# Designing a minibinder against a DUF695 protein

The target is a DUF695 domain-containing protein from Mycoplasmatota, and the sequence used here may be one domain of it.

Target sequence: MDDLVFKKMRVKPGTPGVYLYAPKEYQEMVQNQDFVDFNSQMNPKFIHLFVESKKEYEIRIQEALSIMDDDARLWISYKKSNNKVKYDINRDSFFIFAKKDGLIPNANISLDEEWSCVGFKKSLE

Starting binder, 63 residues: MTLSELTRLFERLNSRAKRNGENAEPMAKRFLKALDAFPDEEEGGAAFRLRAQVYSALVDAQQ

Computed backbone of the complex, before any changes:
């Protein structure tokens, strides 16, 4: 995973952000990049949640929503299923989750061979 | 059919279904099948955004 993912996410350099439950390789990658300021004291405009299952989404999503201002972007990364490992969460799961949790899905990108990521904005209706 | 044509068609048919109180489930299912031909990143993510709109209409119809 490299910092080119932030270009795919269309992040403006210097954006204040947080990550939640990120794998170690993500935490190491973000130490040497200027797209997201994970040390900012400002309200985050970039929020990146990681989940490996429907249960993890259900437990963790409220923490992400509690810090999400109306103009923030939420990105949720999930594991890709393959012939060896099947996960109970996939891209289409997020259409259902989004409707339940007041989110509008608007992007789906690949981060690397293990992780895909769906981007959301908050529904203001 | 192009993605742009599909988008415009969905917008017209979904608006008509709302105005007339029609059940949108058959229409939404047809559009999800048509969207299988379009990768999520096509046209800057427009295919994914249309899929999300169609899926939202399907969920609403099934309530």
């Amino acid at each position: 995973m490299d910092d080119l993912v932030f270009k795919k996410m269309r992040v403006k350099p210097g954006t204040p952000g947080v990550y939640l439950y990120a794998p170690k390789e993500y935490q190491e990658m973000v130490q040497n990049q200027d797209f997201v300021d994970f040390n900012s004291q400002m309200n985050p405009k970039f929020i990146h949640l990681f989940v490996e299952s429907k249960k993890e989404y259900e437990i963790r999503i409220q923490e992400a929503l509690s810090i999400m201002d109306d103009d923030a972007r939420l990105w949720i990364s999930y594991k890709k299923s393959n012939n060896k490992v099947k996960y109970d969460i996939n891209r289409d799961s997020f259409f259902i989750f989004a409707k339940k949790d007041g989110l509008i899905p608007n992007a789906n990108i690949s981060l690397d061979e293990e992780w895909s990521c769906v981007g959301f904005k908050k529904s203001l209706e | 059919m192009t993605l742009s044509e599909l988008t415009r068609l969905f917008e017209r048919l979904n608006s008509r279904a709302k105005r007339n109180g029609e059940n949108a489930e058959p229409m939404a299912k047809r559009f999800l099948k048509a969207l299988d031909a379009f990768p999520d990143e096509e046209e800057g993510g427009a295919a994914f955004r249309l899929r999300a709109q169609v899926y939202s209409a399907l969920v609403d119809a099934q309530q």

The site on the target combines helix residues (Lys8, Arg91, Asp92, Phe95, Ile96 and Lys99), strand residues (Pro105 through Ser110, and Val118) and Arg10 in a loop. The starting binder meets it with its third helix and the preceding loop. All structures and binding effects described here are computed, and none has been measured.

Each mutant is made from the best design so far, called the baseline, and is compared with it. Substitutions are always in the binder.

1. F48Q+R51L+D60W ranks far worse than the baseline. All three positions lie in helix 3. The binder's Phe48 normally nestles among target Arg91, Phe95, Pro105 through Asn108, and Val118. Its Arg51 leans on target Arg91 and Phe95, and its Asp60 forms a salt bridge with target Lys99. The mutant cannot be placed reliably on the target. A polar amide in place of the aromatic ring is a plausible cause, but the three effects cannot be separated.

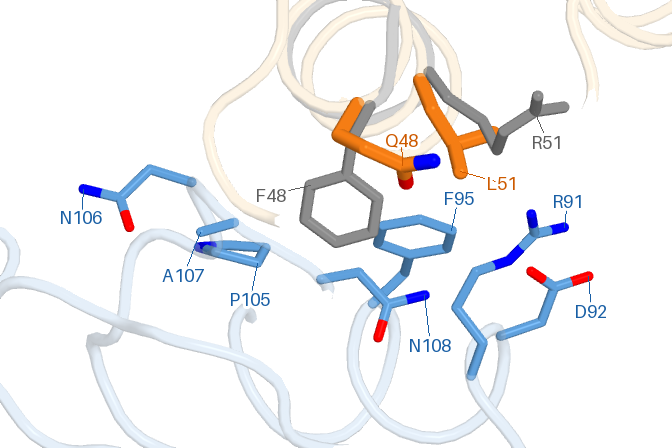
F48Q+R51L laid onto the baseline's pose, with old side chains in gray, new ones in orange and target residues, including Arg91, Phe95 and Pro105, in blue. Throughout, dashed lines are the polar contacts of just the one model drawn; the text goes by what most predictions agree on, which may be fewer bonds.

2. For D40V+R51V+Y55L, the predicted effect is strongly negative. In the baseline, the binder's loop residue Asp40 pairs with the charge of target Arg91 and hydrogen-bonds to target Asn108, while its helix 3 residue Tyr55 rests against target Asp92 and Phe95. Valine can make neither polar interaction, and the replacements at 51 and 55 have less reach. No dependable model of the complex emerges to show which loss matters.

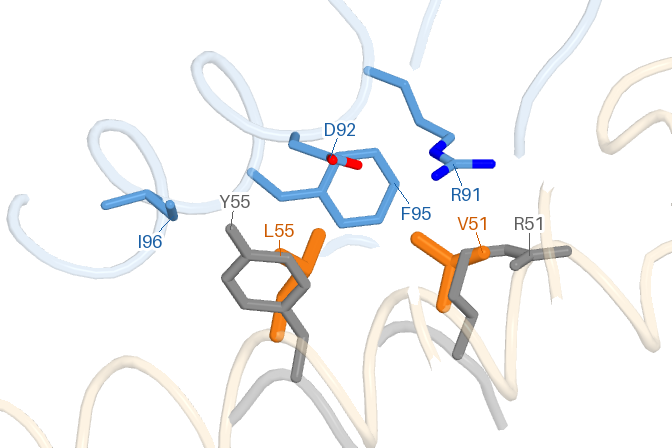
Y55L+R51V beside target Arg91, Asp92, Phe95 and Ile96.

3. D40L+F48V ranks far worse, and its position on the target is uncertain. Both original residues touch target Arg91. Leucine roughly keeps aspartate's shape but lacks its charge, and valine is probably too short to span the target's helix and strand as phenylalanine does. Either substitution could be responsible.

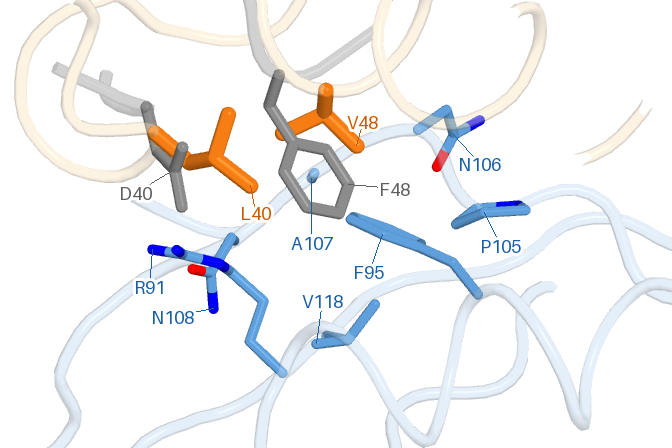
F48V+D40L among target residues including Arg91, Phe95, Asn108 and Val118.

4. E41G+R49Q+R51L has a large negative predicted effect. The binder's Glu41, in the loop, only grazes target Asn108, Ile109 and Ser110, whereas its Arg49, in helix 3, lies against target Asn106 and hydrogen-bonds to that residue's backbone. Glycine may loosen the loop, and shorter side chains may not reach where the arginines do. Without a trustworthy bound structure, these remain guesses.

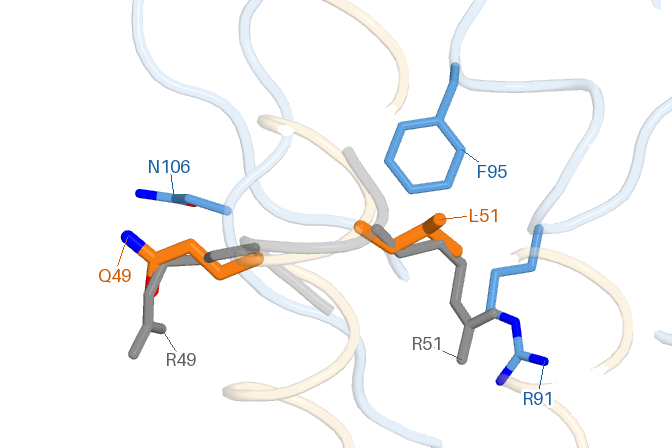
R49Q+R51L with target Arg91, Phe95 and Asn106.

5. With D40W+R51V+D60E, the design ranks far worse and finds no convincing placement. Tryptophan puts a bulky neutral ring where a small acid meets target Arg91 and Asn108, and valine shortens the side chain beside target Phe95. Glutamate keeps the charge facing target Lys99, making it chemically the mildest of the three, although its own effect is unknown.

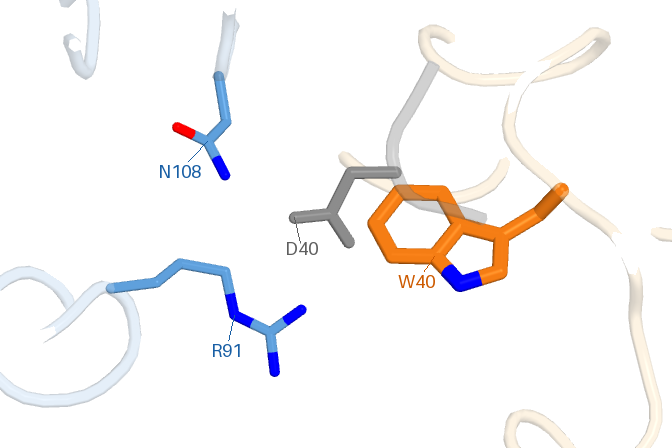
D40W overlaid on the baseline's pose, next to target Arg91 and Asn108.

6. F48Y alone ranks far worse. Tyrosine adds just a hydroxyl to the ring that sits among target Phe95, Pro105, Val118 and their neighbours, yet the complex can no longer be modelled with confidence. The likely reading is that this pocket has no room for the hydroxyl, or no partner to repay the cost of taking it out of water. A normally conservative substitution can be drastic in an enclosed position.

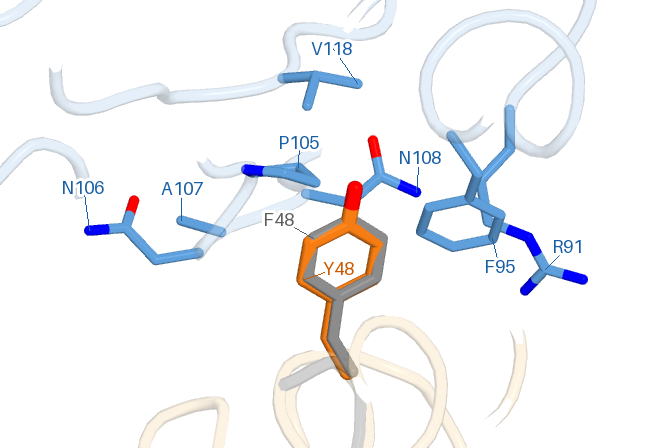
F48Y surrounded by target Arg91, Phe95, Pro105 through Asn108, and Val118.

7. The predicted effect of E41K is negative. Glutamate brushes target Asn108, Ile109 and Ser110, while lysine brushes only Asn108. Elsewhere, binder Arg49 loses its hydrogen bond to the backbone of target Asn106. The site is rich in lysine and arginine, so reversing a negative charge may be unfavourable even where direct contact is light.

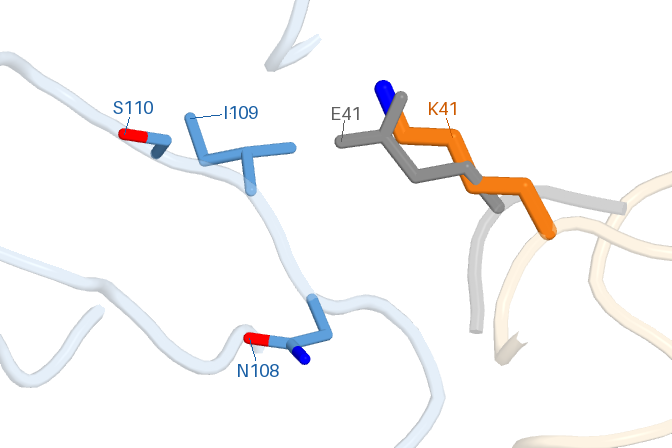
E41K near target Asn108, Ile109 and Ser110.

8. D40N+R49L+D60H ranks far worse, with no well-defined binding arrangement. Each substitution alters a polar contact. Asparagine can still hydrogen-bond but cannot form a salt bridge with target Arg91, leucine's side chain offers no donor to the backbone of target Asn106, and histidine lacks the negative charge that complements target Lys99. These losses may well add up.

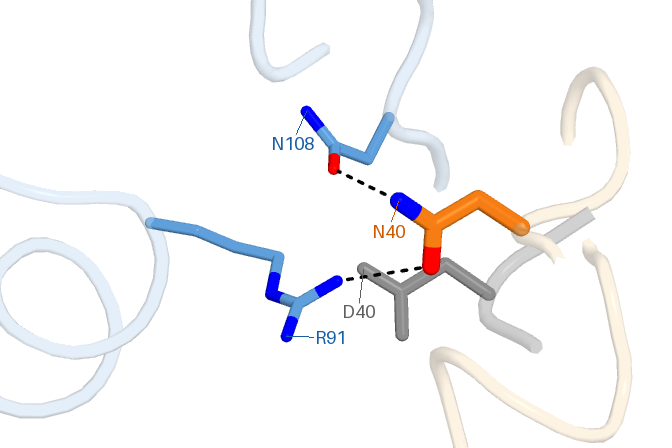
D40N alongside target Arg91 and Asn108.

9. For F48M, the predicted effect is strongly negative. Methionine still touches target Phe95 and Pro105 through Asn108, but no longer Arg91 or Val118. Its neighbours adjust: binder Arg49 lets go of target Asn106, binder Ala52 trades target Phe95 for Pro105, and binder Tyr55 gains a hydrogen bond to target Asp92. The gains evidently do not compensate. Together with F48Y, this suggests that the pocket selects for phenylalanine's flat shape as well as its nonpolar character.

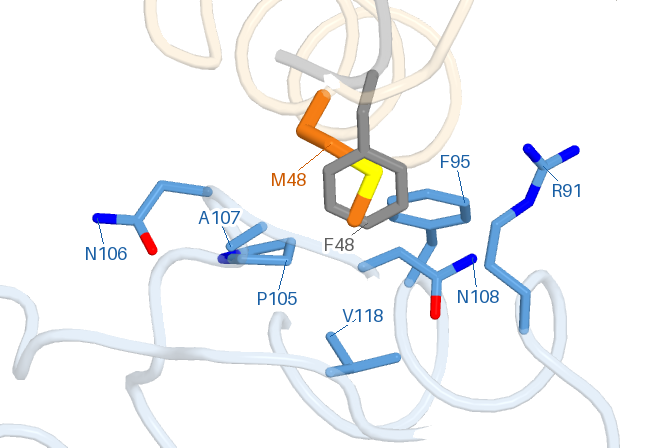
F48M with target Arg91, Phe95, Val118 and the stretch from Pro105 to Asn108.

10. R51P+A52V+D60E ranks far worse and yields no reliable complex. The binder's Arg51 and Ala52 both lie against target Phe95. Proline removes a backbone hydrogen-bond donor in the middle of helix 3 and may distort it, while branched valine may crowd the target's ring. The longer acid facing target Lys99 is again not tested separately.

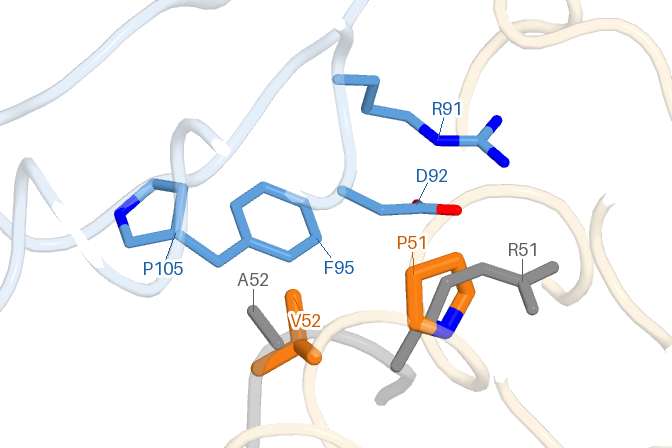
R51P+A52V facing target Arg91, Asp92, Phe95 and Pro105.

11. E41R+R51E+V59A has a strongly negative predicted effect. Binder Arg51 sits close to the like charge of target Arg91, so glutamate might seem a natural fit. However, the mutant also makes position 41 positive, as E41K does, and trims the helix 3 valine that touches target Lys99. Its placement is unresolved, and any benefit from R51E is hidden in the combination.

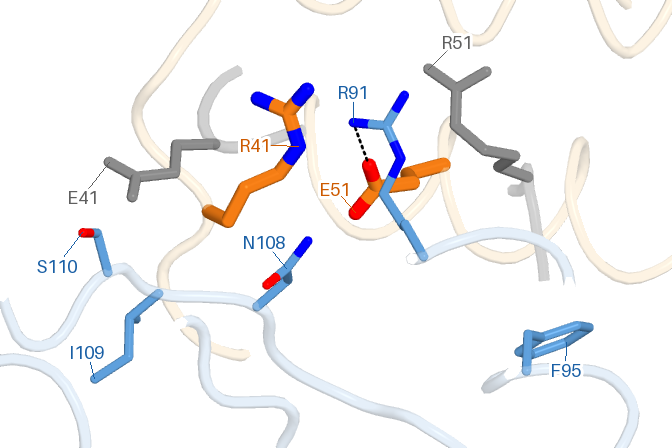
R51E+E41R near target Arg91, Phe95 and Asn108 through Ser110.

12. E42S+Q53R ranks better and becomes the baseline. Neither loop position 42 nor helix 3 position 53 keeps a consistent contact with the target, before or after. What changes at the interface is that binder Glu41 now settles against target Ile109. A shift in the loop's preferred shape could explain this, but neither substitution can be credited alone.

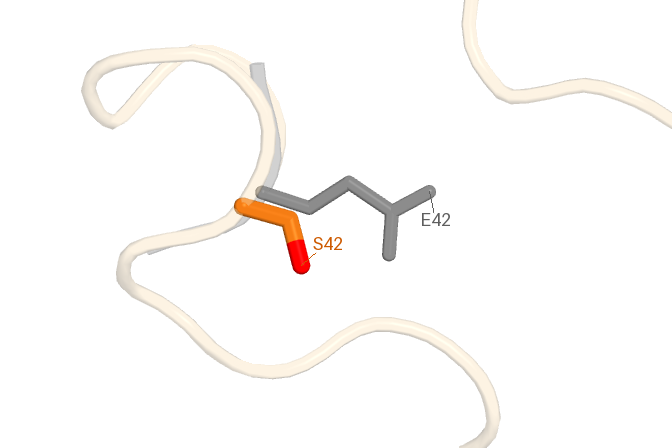
E42S in the binder, with no target residue close enough to be drawn.

13. L3I ranks far worse than the new baseline. Position 3 is in helix 1, and neither side chain there engages the target, yet binder Arg49 loses its hydrogen bond to the backbone of target Asn106. Isoleucine branches nearer the backbone than leucine and might disturb the binder's own packing. The contacts alone do not explain so large an effect.

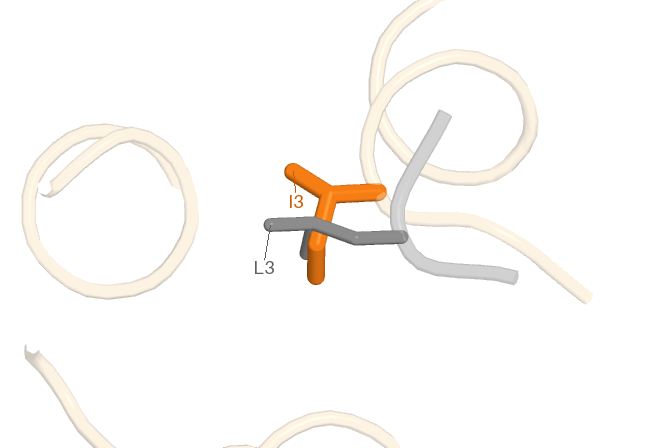
L3I in the binder, too far from the target for any of its residues to appear.

14. The predicted effect of F48M+R51W+Y55L is large and negative. All three original side chains gather around target Phe95, and once they are replaced no credible docking is found. F48M is already costly by itself in the earlier baseline and may be enough to account for this result. The accompanying tryptophan and leucine do not rescue it.

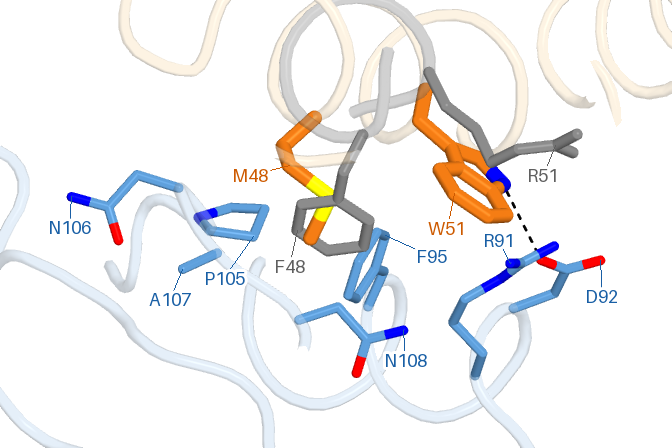
F48M+R51W against target residues including Arg91, Asp92, Phe95 and Pro105.

15. R49K+D60Q ranks far worse, leaving the bound arrangement in doubt. Lysine keeps the positive charge but lacks the reach and the flat guanidinium group of the arginine that bonds to the backbone of target Asn106. Glutamine gives up the salt bridge with target Lys99. Weakening two separate attachments of helix 3 at once may be more than the interface tolerates.

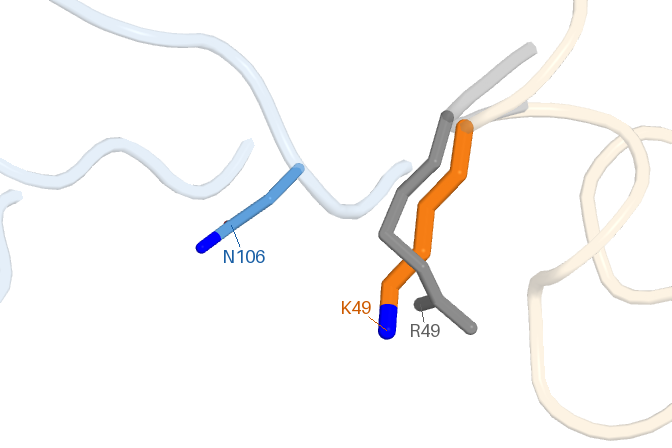
R49K next to target Asn106.

16. S56G+D60W has a negative predicted effect. The hydrogen bond from binder Ser56 and the salt bridge from binder Asp60, both to target Lys99, disappear, and neither new residue makes a lasting contact. Binder Val59 also parts from that lysine. The end of helix 3 seems to disengage while the rest holds, which suggests that these contacts help but are not needed to position the binder.

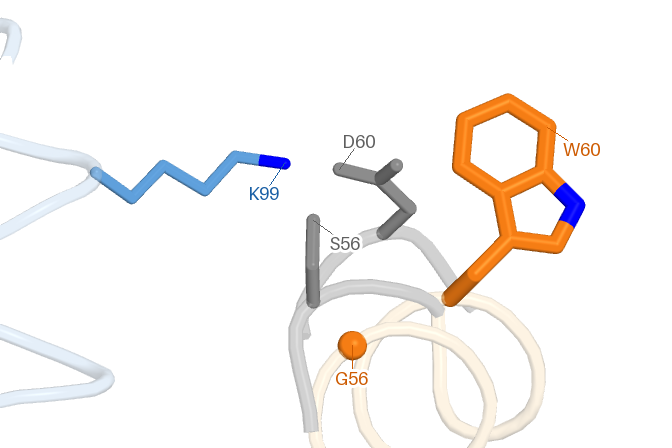
S56G+D60W beside target Lys99.

17. V59I ranks better and is carried forward. Valine, near the end of helix 3, touches target Lys99, whereas isoleucine keeps that contact and also reaches target Ile96. Because this is a single substitution, the gain belongs to it. The extra carbon probably covers more nonpolar surface between the target's isoleucine and the hydrocarbon stem of its lysine.

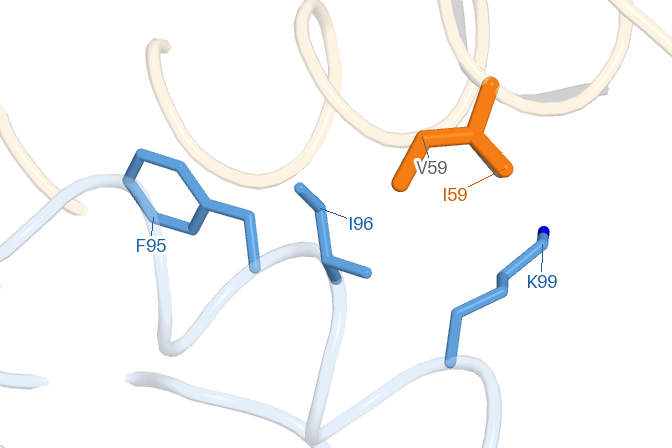
V59I with target Phe95, Ile96 and Lys99.

18. For L13E+E43D+I59L, the predicted effect is positive, and all three substitutions are kept. Leucine touches target Ile96 and Lys99, just as isoleucine does. Positions 13, in helix 1, and 43, in the loop, have no persistent target contact before or after, but binder Glu41 gains a hydrogen bond to the backbone of target Ser110. A better seated loop or leucine's greater preference for helices could contribute, though their shares are unknown.

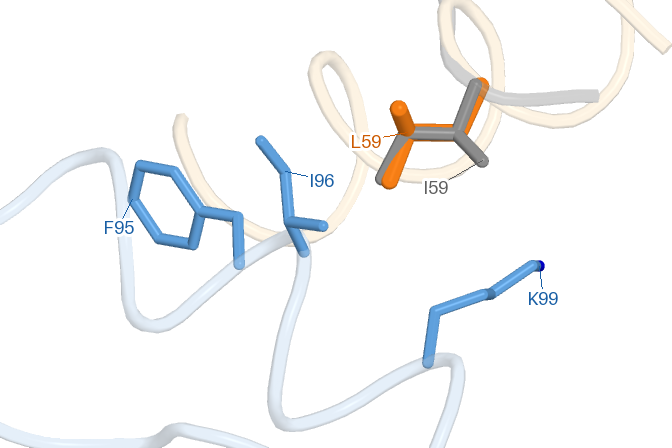
I59L alongside target Phe95, Ile96 and Lys99.

The best design overall is mutant 18, which differs from the start by L13E+E42S+E43D+Q53R+V59L. It ranks far better than the starting binder, and its interface is predicted with confidence. In this model, binder Glu41 also forms a salt bridge with target Lys8.

Final binder sequence: MTLSELTRLFERENSRAKRNGENAEPMAKRFLKALDAFPDESDGGAAFRLRARVYSALLDAQQ

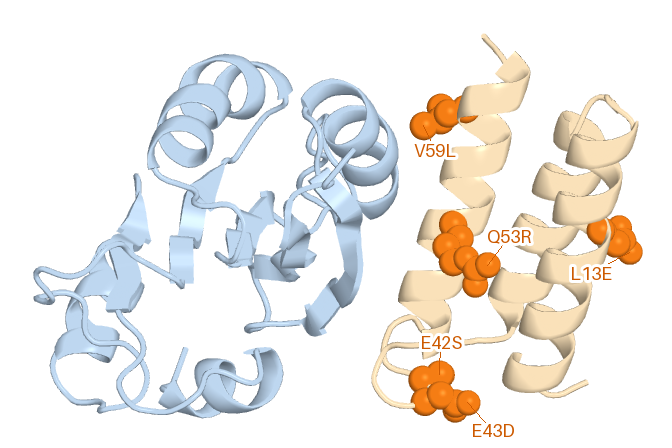
The whole final complex, with the target in pale blue, the binder in pale orange and side chains that differ from the start as orange spheres.

Against this target, the predictions favor a helix that puts phenylalanine at binder position 48, between the target's helical Arg91 and Phe95 and its strand residues. The best design retains Arg51, Ala52 and Tyr55 around target Phe95, Arg49 reaching the backbone of target Asn106, and Asp40 pairing with target Arg91. These five binder residues are changed only in combinations, so keeping them is prudent, although their individual importance is unresolved.

At the edges, the predictions favor an acid at binder position 41, a leucine or isoleucine at 59 that reaches target Ile96, and polar partners for target Lys99, here serine at 56 and aspartate at 60. They disfavor tyrosine or methionine at 48, a positive charge at 41, and removing several polar contacts together. Positions outside the interface also deserve care: leucine is strongly preferred to isoleucine at binder position 3, and both mutants with substitutions at 42 or 43 rank better while giving binder Glu41 a new contact with the target.